How does an antibody grip a surface where acidic and basic side chains mingle with exposed loop backbone? Every polar group it covers gives up water and needs a partner in return. That is the problem posed by this site on a zinc/iron-chelating domain-containing protein from Planctomycetota. All structures and binding effects here come from computational prediction, not laboratory tests.

Target: MTRVLATQLLSPHLAPGRECGSCTACCSVLAIVELQKPQRRACDHLCRSGCGIYAARPASCREFHCLWLRGALDADESLRPDRLGVMFDHFVMAGSEESHLIAFELWPDAFDAPLVQSLLTELTQTRDVHLSYRDGRWSTLQH

Starting antibody Fv: VH: QVQLVESGAEVKKPGSSVKVSCKASGGTFNRLIISWVRQAPGRGLEWMGRFKPRKDTPNYAQNFPGRVTITADKSTSTVYMELRSLTSDDTAVYYCARINGDLGFDVWGQGTMVTVSS VL: AIRMTQSPSTLSASVGDRVTITCRASQTIGFALAWYQQKPGKAPKLLIYDASILRSGVPSRFSGSGSGTEFTLTISSLQPDDFATYYCQQVNRLSPYTFGQGTRLEIK

In silico complex, binder last:
């Protein structure tokens, strides 16, 4: 993920009935400045049952909601990042104010799965979707 | 700062067609997605279809079967909407608007009044 | 297609009032809802996207909430400039895009 994000859309609201459960995808993928955690490194506070400091999470972790948590994807739990192999997020490009998505690959070849390909095709109808691969590569699906 | 400027008002007879233009400026034309929305006097907003210049593809609302054609001219950064077989029920203001992903329709043309009368 | 139903259709209020407009979708749209303000003779103006995010330059007295199928637009202290017609719109990834029928906010 090499593109500078001047604005990231933050929502204080979870969709009704949505919760992380056992999903810790963002804990592995996102950089967390408060914890000095680099991108795509497992958080030091991860344990078997999830986040070991959940009640005391930094603001960055408390305020982040992936597209599934926000209700932008169907309620089907197969779309939760830890079960899909992909975590989606939304951002607005600096300057142009264009709405974009980023998809974080969580497993090897996760973007190749038929369900993920169907979602990517659908989401790319009205905005660019940037693919962040586990190995550091990225590419863009243009709408 | 994308701007959309539409063609001028039109008076048409029933059974004819109208072609409204929407000229875009201030952005990259191939990155736009342009929608057409109409509003009859005193009525609500009705989505008609959209067009993606980069893909040269339209998608149409089902409410206008076979009556709407949306095209573009990339050399002039202009999108056109043609509505055929006009009736008095087609009297409305016709807007073009940019679809900006999850932000919705964030830029609108000024509207084109089309009056259909005998 | 996803139907969007607004209530009330007309709302009379005085300057300084708190007003609430409701929008209901016929099926879940997550947060994919926009609110527009339209004054007579003018194009609609985007106020709120993603159900609750104010567009730059929109006064803070406007707020949006809701997800799934039920959404509200709230104006906390009505100003003279706020008398207009308000539309919700679903912008879900599934076309077509559909608008609510509108709510006309009038001076009492």
């Amino acid at each position: 993920m090499t593109r500078v994000l001047a604005t990231q859309l933050l929502s204080p609201h979870l969709a009704p009935g949505r919760e992380c459960g056992s999903c810790t995808a963002c804990c592995s993928v996102l950089a967390i400045v408060e914890l000095q955690k680099p991108q795509r490194r497992a958080c030091d506070h991860l344990c078997r049952s999830g986040c070991g400091i959940y009640a005391a999470r930094p603001a960055s972790c408390r305020e982040f909601h992936c597209l599934w948590l926000r209700g932008a994807l169907d309620a089907d739990e197969s779309l939760r990042p830890d079960r899909l192999g992909v975590m989606f997020d939304h951002f607005v490009m600096a300057g142009s104010e264009e709405s974009h998505l980023i998809a974080f690959e969580l497993w090897p070849d996760a973007f190749d799965a038929p369900l993920v390909q169907s979602l990517l095709t659908e989401l790319t109808q009205t905005r660019d979707v940037h693919l962040s691969y586990r190995d550091g590569r990225w590419s863009t699906l243009q709408h | 700062q994308v701007q959309l400027v539409e063609s001028g008002a039109e008076v048409k007879k029933p059974g004819s067609s109208v072609k409204v233009s929407c000229k875009a400026s201030g952005g990259t034309f191939n990155r736009l997605i342009i929608s057409w929305v109409r509003q009859a006097p005193g009525r609500g907003l009705e989505w008609m279809g959209r067009f993606k210049p980069r893909k040269d593809t339209p998608n149409y609302a089902q409410n206008f079967p076979g009556r709407v054609t949306i095209t573009a001219d990339k050399s002039t950064s202009t999108v056109y909407m043609e509505l055929r077989s006009l009736t008095s029920d087609d009297t409305a203001v016709y807007y073009c608007a940019r679809i900006n992903g999850d932000l919705g329709f964030d830029v609108w043309g000024q509207g084109t009044m089309v009056t259909v009368s005998s | 297609a996803i139907r969007m139903t607004q209530s009330p259709s007309t709302l009379s209020a005085s300057v300084g009032d708190r007003v609430t407009i409701t929008c209901r979708a016929s099926q879940t749209i997550g947060f994919a809802l926009a609110w527009y303000q339209q004054k007579p003779g003018k194009a609609p103006k985007l106020l709120i996207y993603d159900a609750s995010i104010l567009r730059s330059g929109v006064p803070s007295r406007f707020s949006g909430s809701g997800s799934g199928t039920e959404f509200t637009l709230t104006i906390s202290s009505l100003q003279p400039d706020d008398f207009a017609t308000y539309y919700c719109q679903q912008v879900n990834r599934l076309s077509p895009y559909t608008f609510g029928q509108g709510t006309r906010l009038e001076i009492k």

H: and L: mark the antibody's heavy and light chains, each numbered sequentially; unprefixed residues belong to the target. The baseline is the best design so far.

Q: H:Arg50 hydrogen-bonds to Gln125. Does H:p.Arg50Pro reduce the binder's hold?

A: Yes, the predicted hold is greatly reduced, and no reliable pose emerges. Proline cannot supply that hydrogen bond and may distort the start of CDR-H2. The baseline stays.

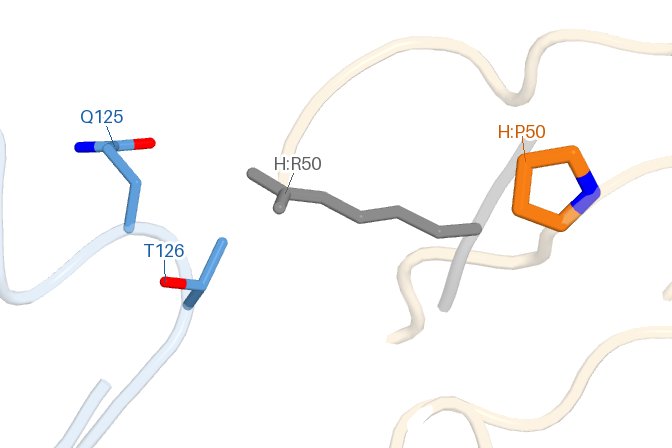
H:p.Arg50Pro beside Gln125 and Thr126, with the old side chain gray, the new one orange and target residues blue. Only one of the repeated predictions is pictured each time, with dashes for its possible hydrogen bonds; the text goes by what most predictions agree on, which may be fewer bonds.

Q: H:Ile33 rests against Thr126 and His143, while H:Asn100 touches Glu98 and hydrogen-bonds to the backbone of Glu97 and Ser99. Does H:p.Ile33Leu + H:p.Asn100Asp strengthen the hold?

A: No, predicted binding gets weaker, and the pair is dropped. The pose is uncertain. Aspartate would put a negative charge beside two glutamates, though the reshaped side chain at H:33 could also be responsible.

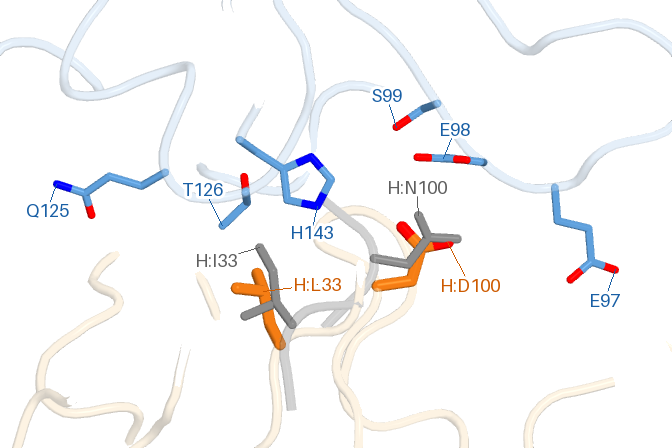
H:p.Ile33Leu + H:p.Asn100Asp with Glu97, Glu98, Ser99, Gln125, Thr126 and His143.

Q: H:Lys55 lies against His143, and L:Leu94 grazes Glu122. Does the H:p.Lys55Arg + L:p.Leu94Ser variant lose or gain affinity?

A: It gains predicted affinity and becomes the baseline. H:Arg55 keeps the His143 contact and takes over hydrogen bonds to the Gln142 and His143 backbone from H:Arg54, while L:Ser94 meets Gln125. Arginine's several donors suit exposed backbone, but either edit could account for the gain.

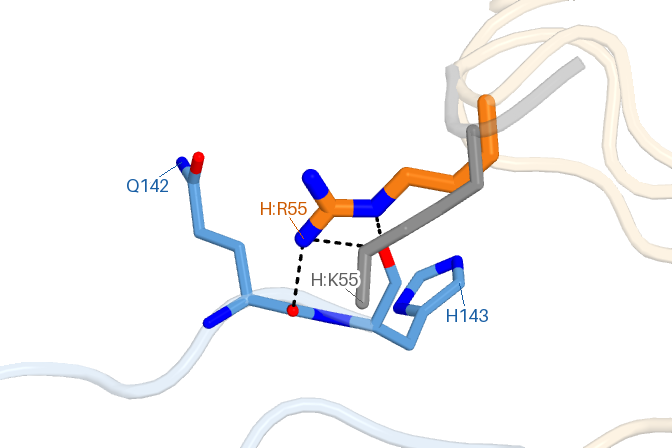
H:p.Lys55Arg next to Gln142 and His143.

Q: H:Gly101 makes a backbone-to-backbone hydrogen bond with Thr126. Is H:p.Gly101Ser an upgrade?

A: No, it's a predicted downgrade, so glycine stays. Serine bonds to the Thr126 backbone and reaches Thr7, but the pose shifts. Despite new bonds elsewhere, H:Ile33 loses Thr126 and H:Asn100 loses its Ser99 bond. Even a small side chain may crowd this loop.

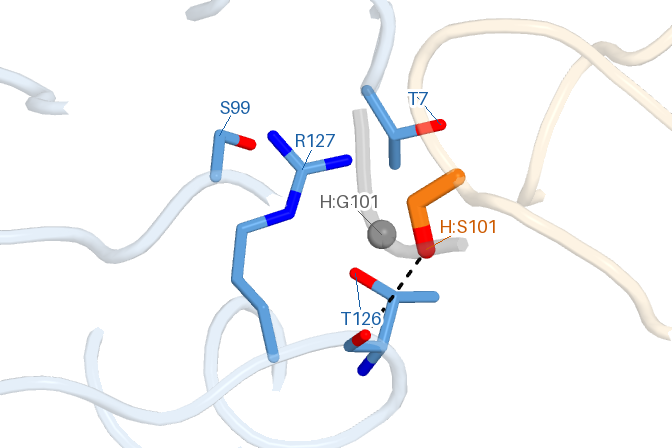
H:p.Gly101Ser among Thr7, Ser99, Thr126 and Arg127.

Q: L:Asp50 makes only glancing contact with Arg70. Does L:p.Asp50Val weaken or strengthen binding?

A: It weakens predicted binding sharply and is discarded. No dependable pose is found. Opposite charges attract without close packing, so the aspartate may contribute more than its light contact suggests.

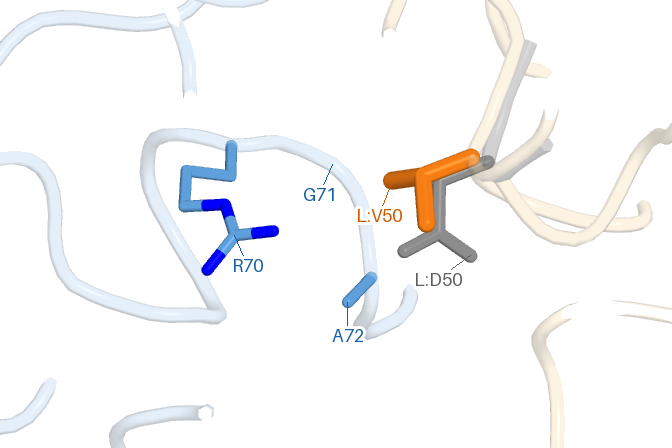
L:p.Asp50Val laid onto the earlier design's pose, near Arg70, Gly71 and Ala72.

Q: H:Asn100 binds the Glu97–Ser99 stretch. H:Asp102 touches His90, bonds through its backbone to Ser99 and forms a salt bridge with Arg127. L:Arg93 forms another with Glu122. Would H:p.Asn100Arg + H:p.Asp102Leu + L:p.Arg93Lys disrupt binding?

A: Yes, modelled binding is badly disrupted, and none of the edits is kept. With no trustworthy pose, blame is hard to assign. Leucine cannot pair with Arg127, and arginine may be too long to replace asparagine.

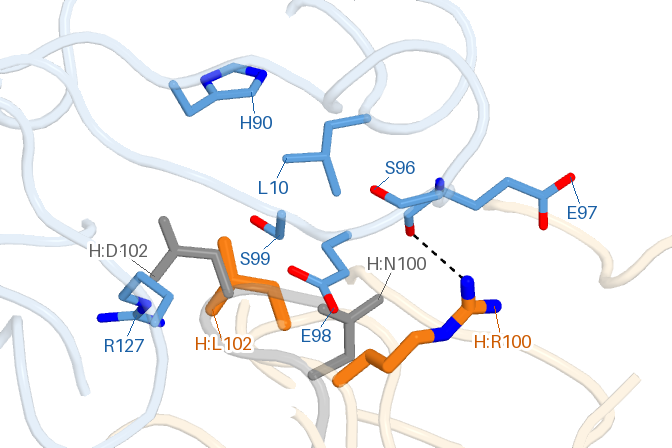
H:p.Asn100Arg + H:p.Asp102Leu with Leu10, His90, Ser96 through Ser99, and Arg127.

Q: H:Ile33 contacts Thr126 and His143, and H:Gly101 pairs with the Thr126 backbone. Does H:p.Ile33His + H:p.Gly101Gln loosen the hold?

A: Yes, the computed hold is reduced, and the baseline stands. Histidine retains only His143, while glutamine lies against Thr126 and Arg127 without glycine's backbone bond. As with serine, the pose moves and H:Asn100 loses its Ser99 bond. That again suggests crowding at H:101, although histidine may contribute.

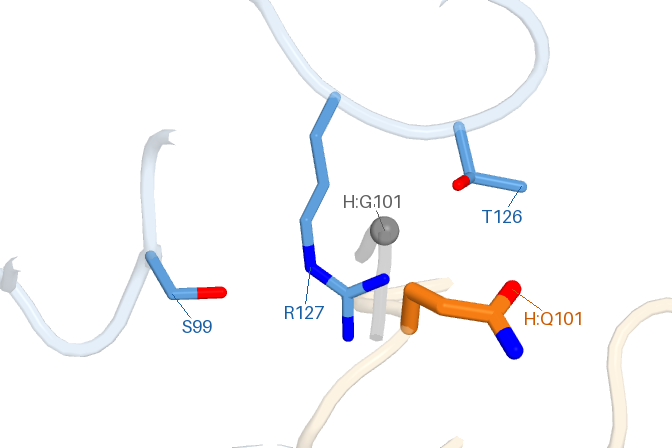
H:p.Gly101Gln beside Ser99, Thr126 and Arg127.

Q: L:Ala32 has no consistent target contact. Does L:p.Ala32Trp strengthen the hold?

A: Yes, it strengthens predicted binding and joins the baseline. Tryptophan settles against Ala72, Leu123 and Arg127 and hydrogen-bonds to the Ala72 backbone. Its indole probably fills vacant space while offering a donor to a carbonyl. Nearby, L:Phe31 trades Ala15 for Ala72, and L:Arg93 picks up Leu123.

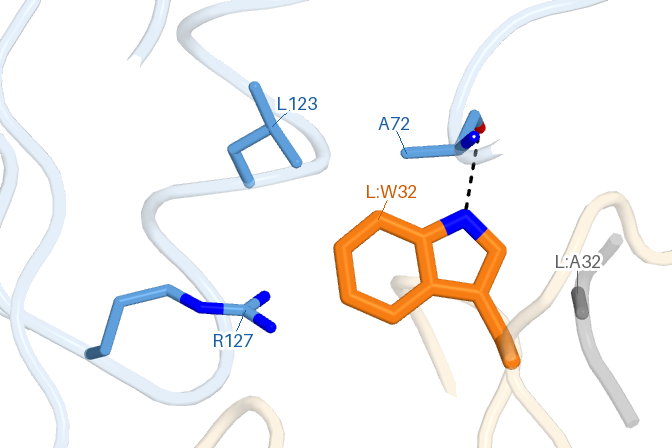
L:p.Ala32Trp with Ala72, Leu123 and Arg127.

Q: H:Arg98 brushes Ser96, Glu97 and Glu98. Does the H:p.Arg98Phe variant lose or gain affinity?

A: It loses a great deal of predicted affinity, so arginine remains. The pose is unresolved. Phenylalanine removes a positive charge near an acidic loop, and it may also unsettle the base of CDR-H3.

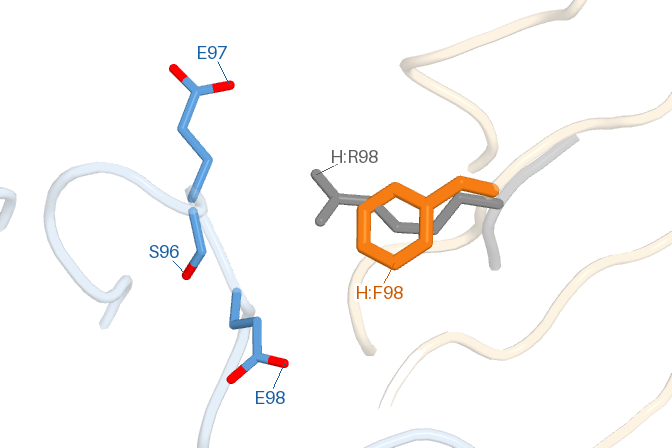
H:p.Arg98Phe laid onto the earlier design's pose, near Ser96, Glu97 and Glu98.

Q: H:Asn100 still touches Glu98 and bonds to the Glu97 and Ser99 backbone. Is H:p.Asn100Glu an upgrade?

A: No, it's a steep predicted downgrade and is set aside. No convincing pose forms. Glutamate is longer, lacks the amide donor and brings like charges together. Since the designs carrying aspartate or arginine here also fell, a compact neutral amide looks like the best fit.

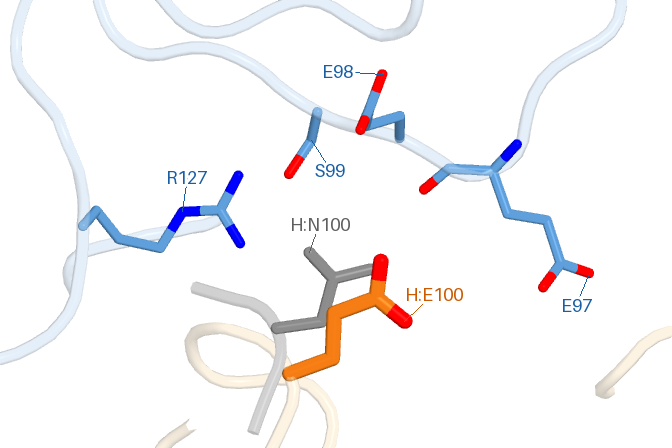
H:p.Asn100Glu with Glu97, Glu98, Ser99 and Arg127.

Q: H:Arg31 forms salt bridges with Glu98 and Asp128, plus a backbone hydrogen bond to His143. H:Asp102 engages His90, Ser99 and Arg127. Does H:p.Arg31Tyr + H:p.Asp102Asn weaken or strengthen binding?

A: It weakens modelled binding severely, and both original residues stay. The model cannot place the binder with confidence. Losing salt bridges at both positions is the likely cause, though their shares cannot be separated.

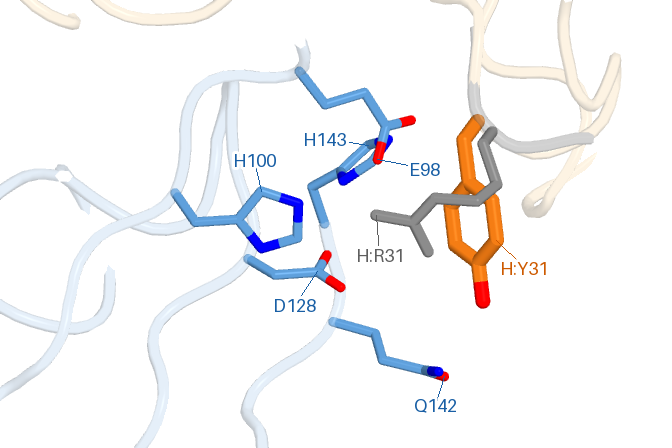
H:p.Arg31Tyr laid onto the earlier design's pose, with Glu98, His100, Asp128, Gln142 and His143.

Q: L:Phe31 covers Arg70 through Ala72 and pairs with the Gly71 backbone. L:Ile53 touches Ser11. L:Arg93 contacts Leu123 and forms a salt bridge with Glu122. Would L:p.Phe31Asn + L:p.Ile53Tyr + L:p.Arg93Tyr disrupt binding?

A: No, predicted binding is enhanced, and all three enter the baseline. L:Asn31 preserves the old contacts and adds a hydrogen bond to the Arg70 backbone. L:Tyr53 lies against His13 and Arg70, bonding to the latter, and L:Ser52 gains a bond to His13. L:Tyr93 gives up the salt bridge but still covers Glu122 and Leu123. The added hydrogen bonds may outweigh that loss, but no single edit can claim the credit.

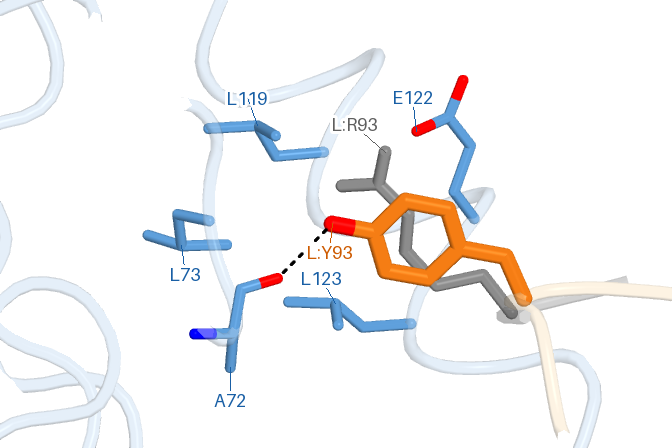
L:p.Arg93Tyr with Ala72, Leu73, Leu119, Glu122 and Leu123.

Q: L:Ser94 now has no persistent target contact. Does L:p.Ser94Leu, which restores the starting residue, reduce the hold?

A: Yes, the predicted hold drops steeply, so serine stays. Leucine only skims Gln125, yet the pose shifts: H:Arg31 and H:Asn100 stop packing against Glu98, and H:Asp102 loses its Ser99 bond. Local contacts don't explain this; the extra bulk may alter how the antibody seats.

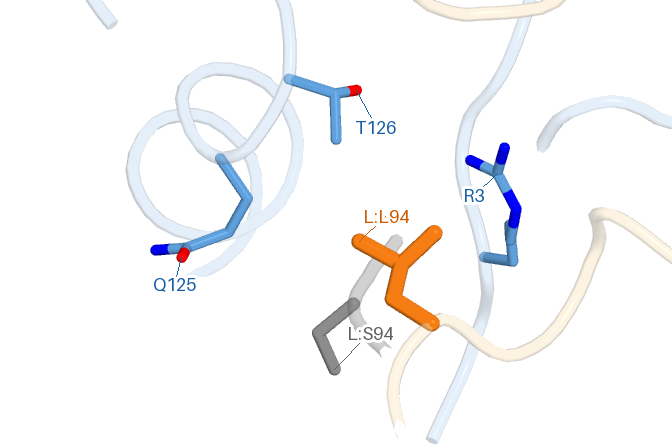
L:p.Ser94Leu with Arg3, Gln125 and Thr126.

Q: H:Lys52 hydrogen-bonds to the Gln125 backbone, and L:Gly30 just reaches Gly71. Does H:p.Lys52Ser + L:p.Gly30Gln strengthen the hold?

A: No, computed binding gets much weaker, and the pair is rejected. Serine makes no lasting contact, presumably being too short. Glutamine meets Ala72 and Leu73, but packing is lost between L:Asn31 and Arg70, H:Arg31 and Glu98, and H:Arg54 and Gln142. Either edit could be responsible.

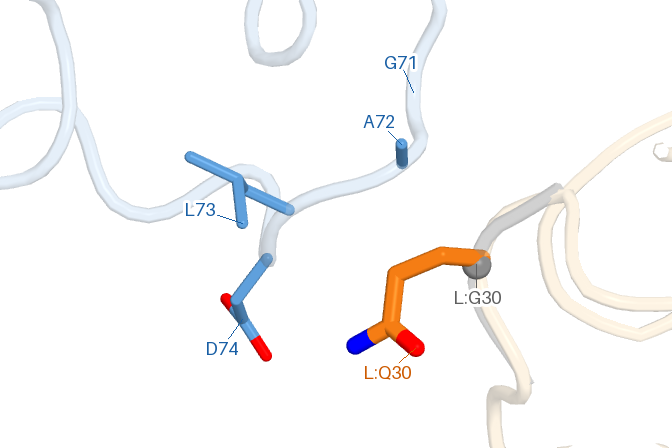
L:p.Gly30Gln beside Gly71, Ala72, Leu73 and Asp74.

The best design overall carries H:p.Lys55Arg + L:p.Phe31Asn + L:p.Ala32Trp + L:p.Ile53Tyr + L:p.Arg93Tyr + L:p.Leu94Ser. It is predicted to bind far better than the start, with moderate confidence in the modelled interface.

Its sequence: VH: QVQLVESGAEVKKPGSSVKVSCKASGGTFNRLIISWVRQAPGRGLEWMGRFKPRRDTPNYAQNFPGRVTITADKSTSTVYMELRSLTSDDTAVYYCARINGDLGFDVWGQGTMVTVSS VL: AIRMTQSPSTLSASVGDRVTITCRASQTIGNWLAWYQQKPGKAPKLLIYDASYLRSGVPSRFSGSGSGTEFTLTISSLQPDDFATYYCQQVNYSSPYTFGQGTRLEIK

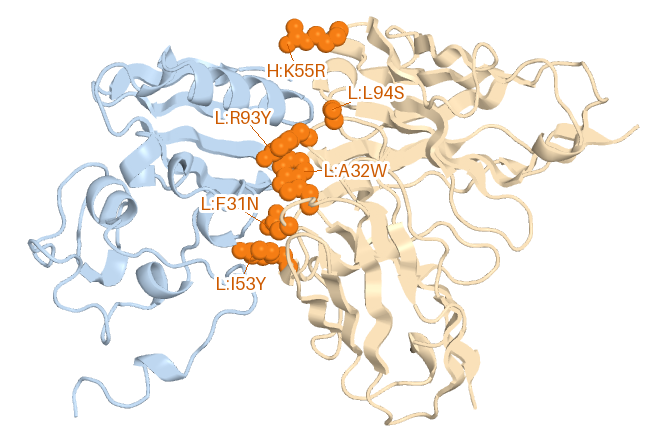
The whole final complex, with the target pale blue, the binder pale orange and side chains that differ from the start as orange spheres.

On the heavy chain, the predictions favor matched charges and backbone hydrogen bonds. Keep H:Arg31 facing Glu98 and Asp128, H:Arg98 near the acidic loop, and H:Asp102 facing Arg127. The Glu97–Ser99 backbone suits a neutral amide at H:100, while Thr126 suits glycine at H:101 with H:Ile33 alongside. Long basic side chains at H:52 and H:55 reach the backbone of Gln125, Gln142 and His143.

On the light chain, they favor tryptophan at L:32 against Ala72, Leu123 and Arg127, and a small residue at L:94. L:Asp50 should stay, as it forms a salt bridge with Arg70 in the final model. L:Asn31, L:Tyr53 and L:Tyr93 are supported as a set.

They argue against acids at H:100, side chains at H:101, proline at H:50, leucine at L:94, and hydrophobic replacements for charged residues near an opposite charge, however light the contact looks.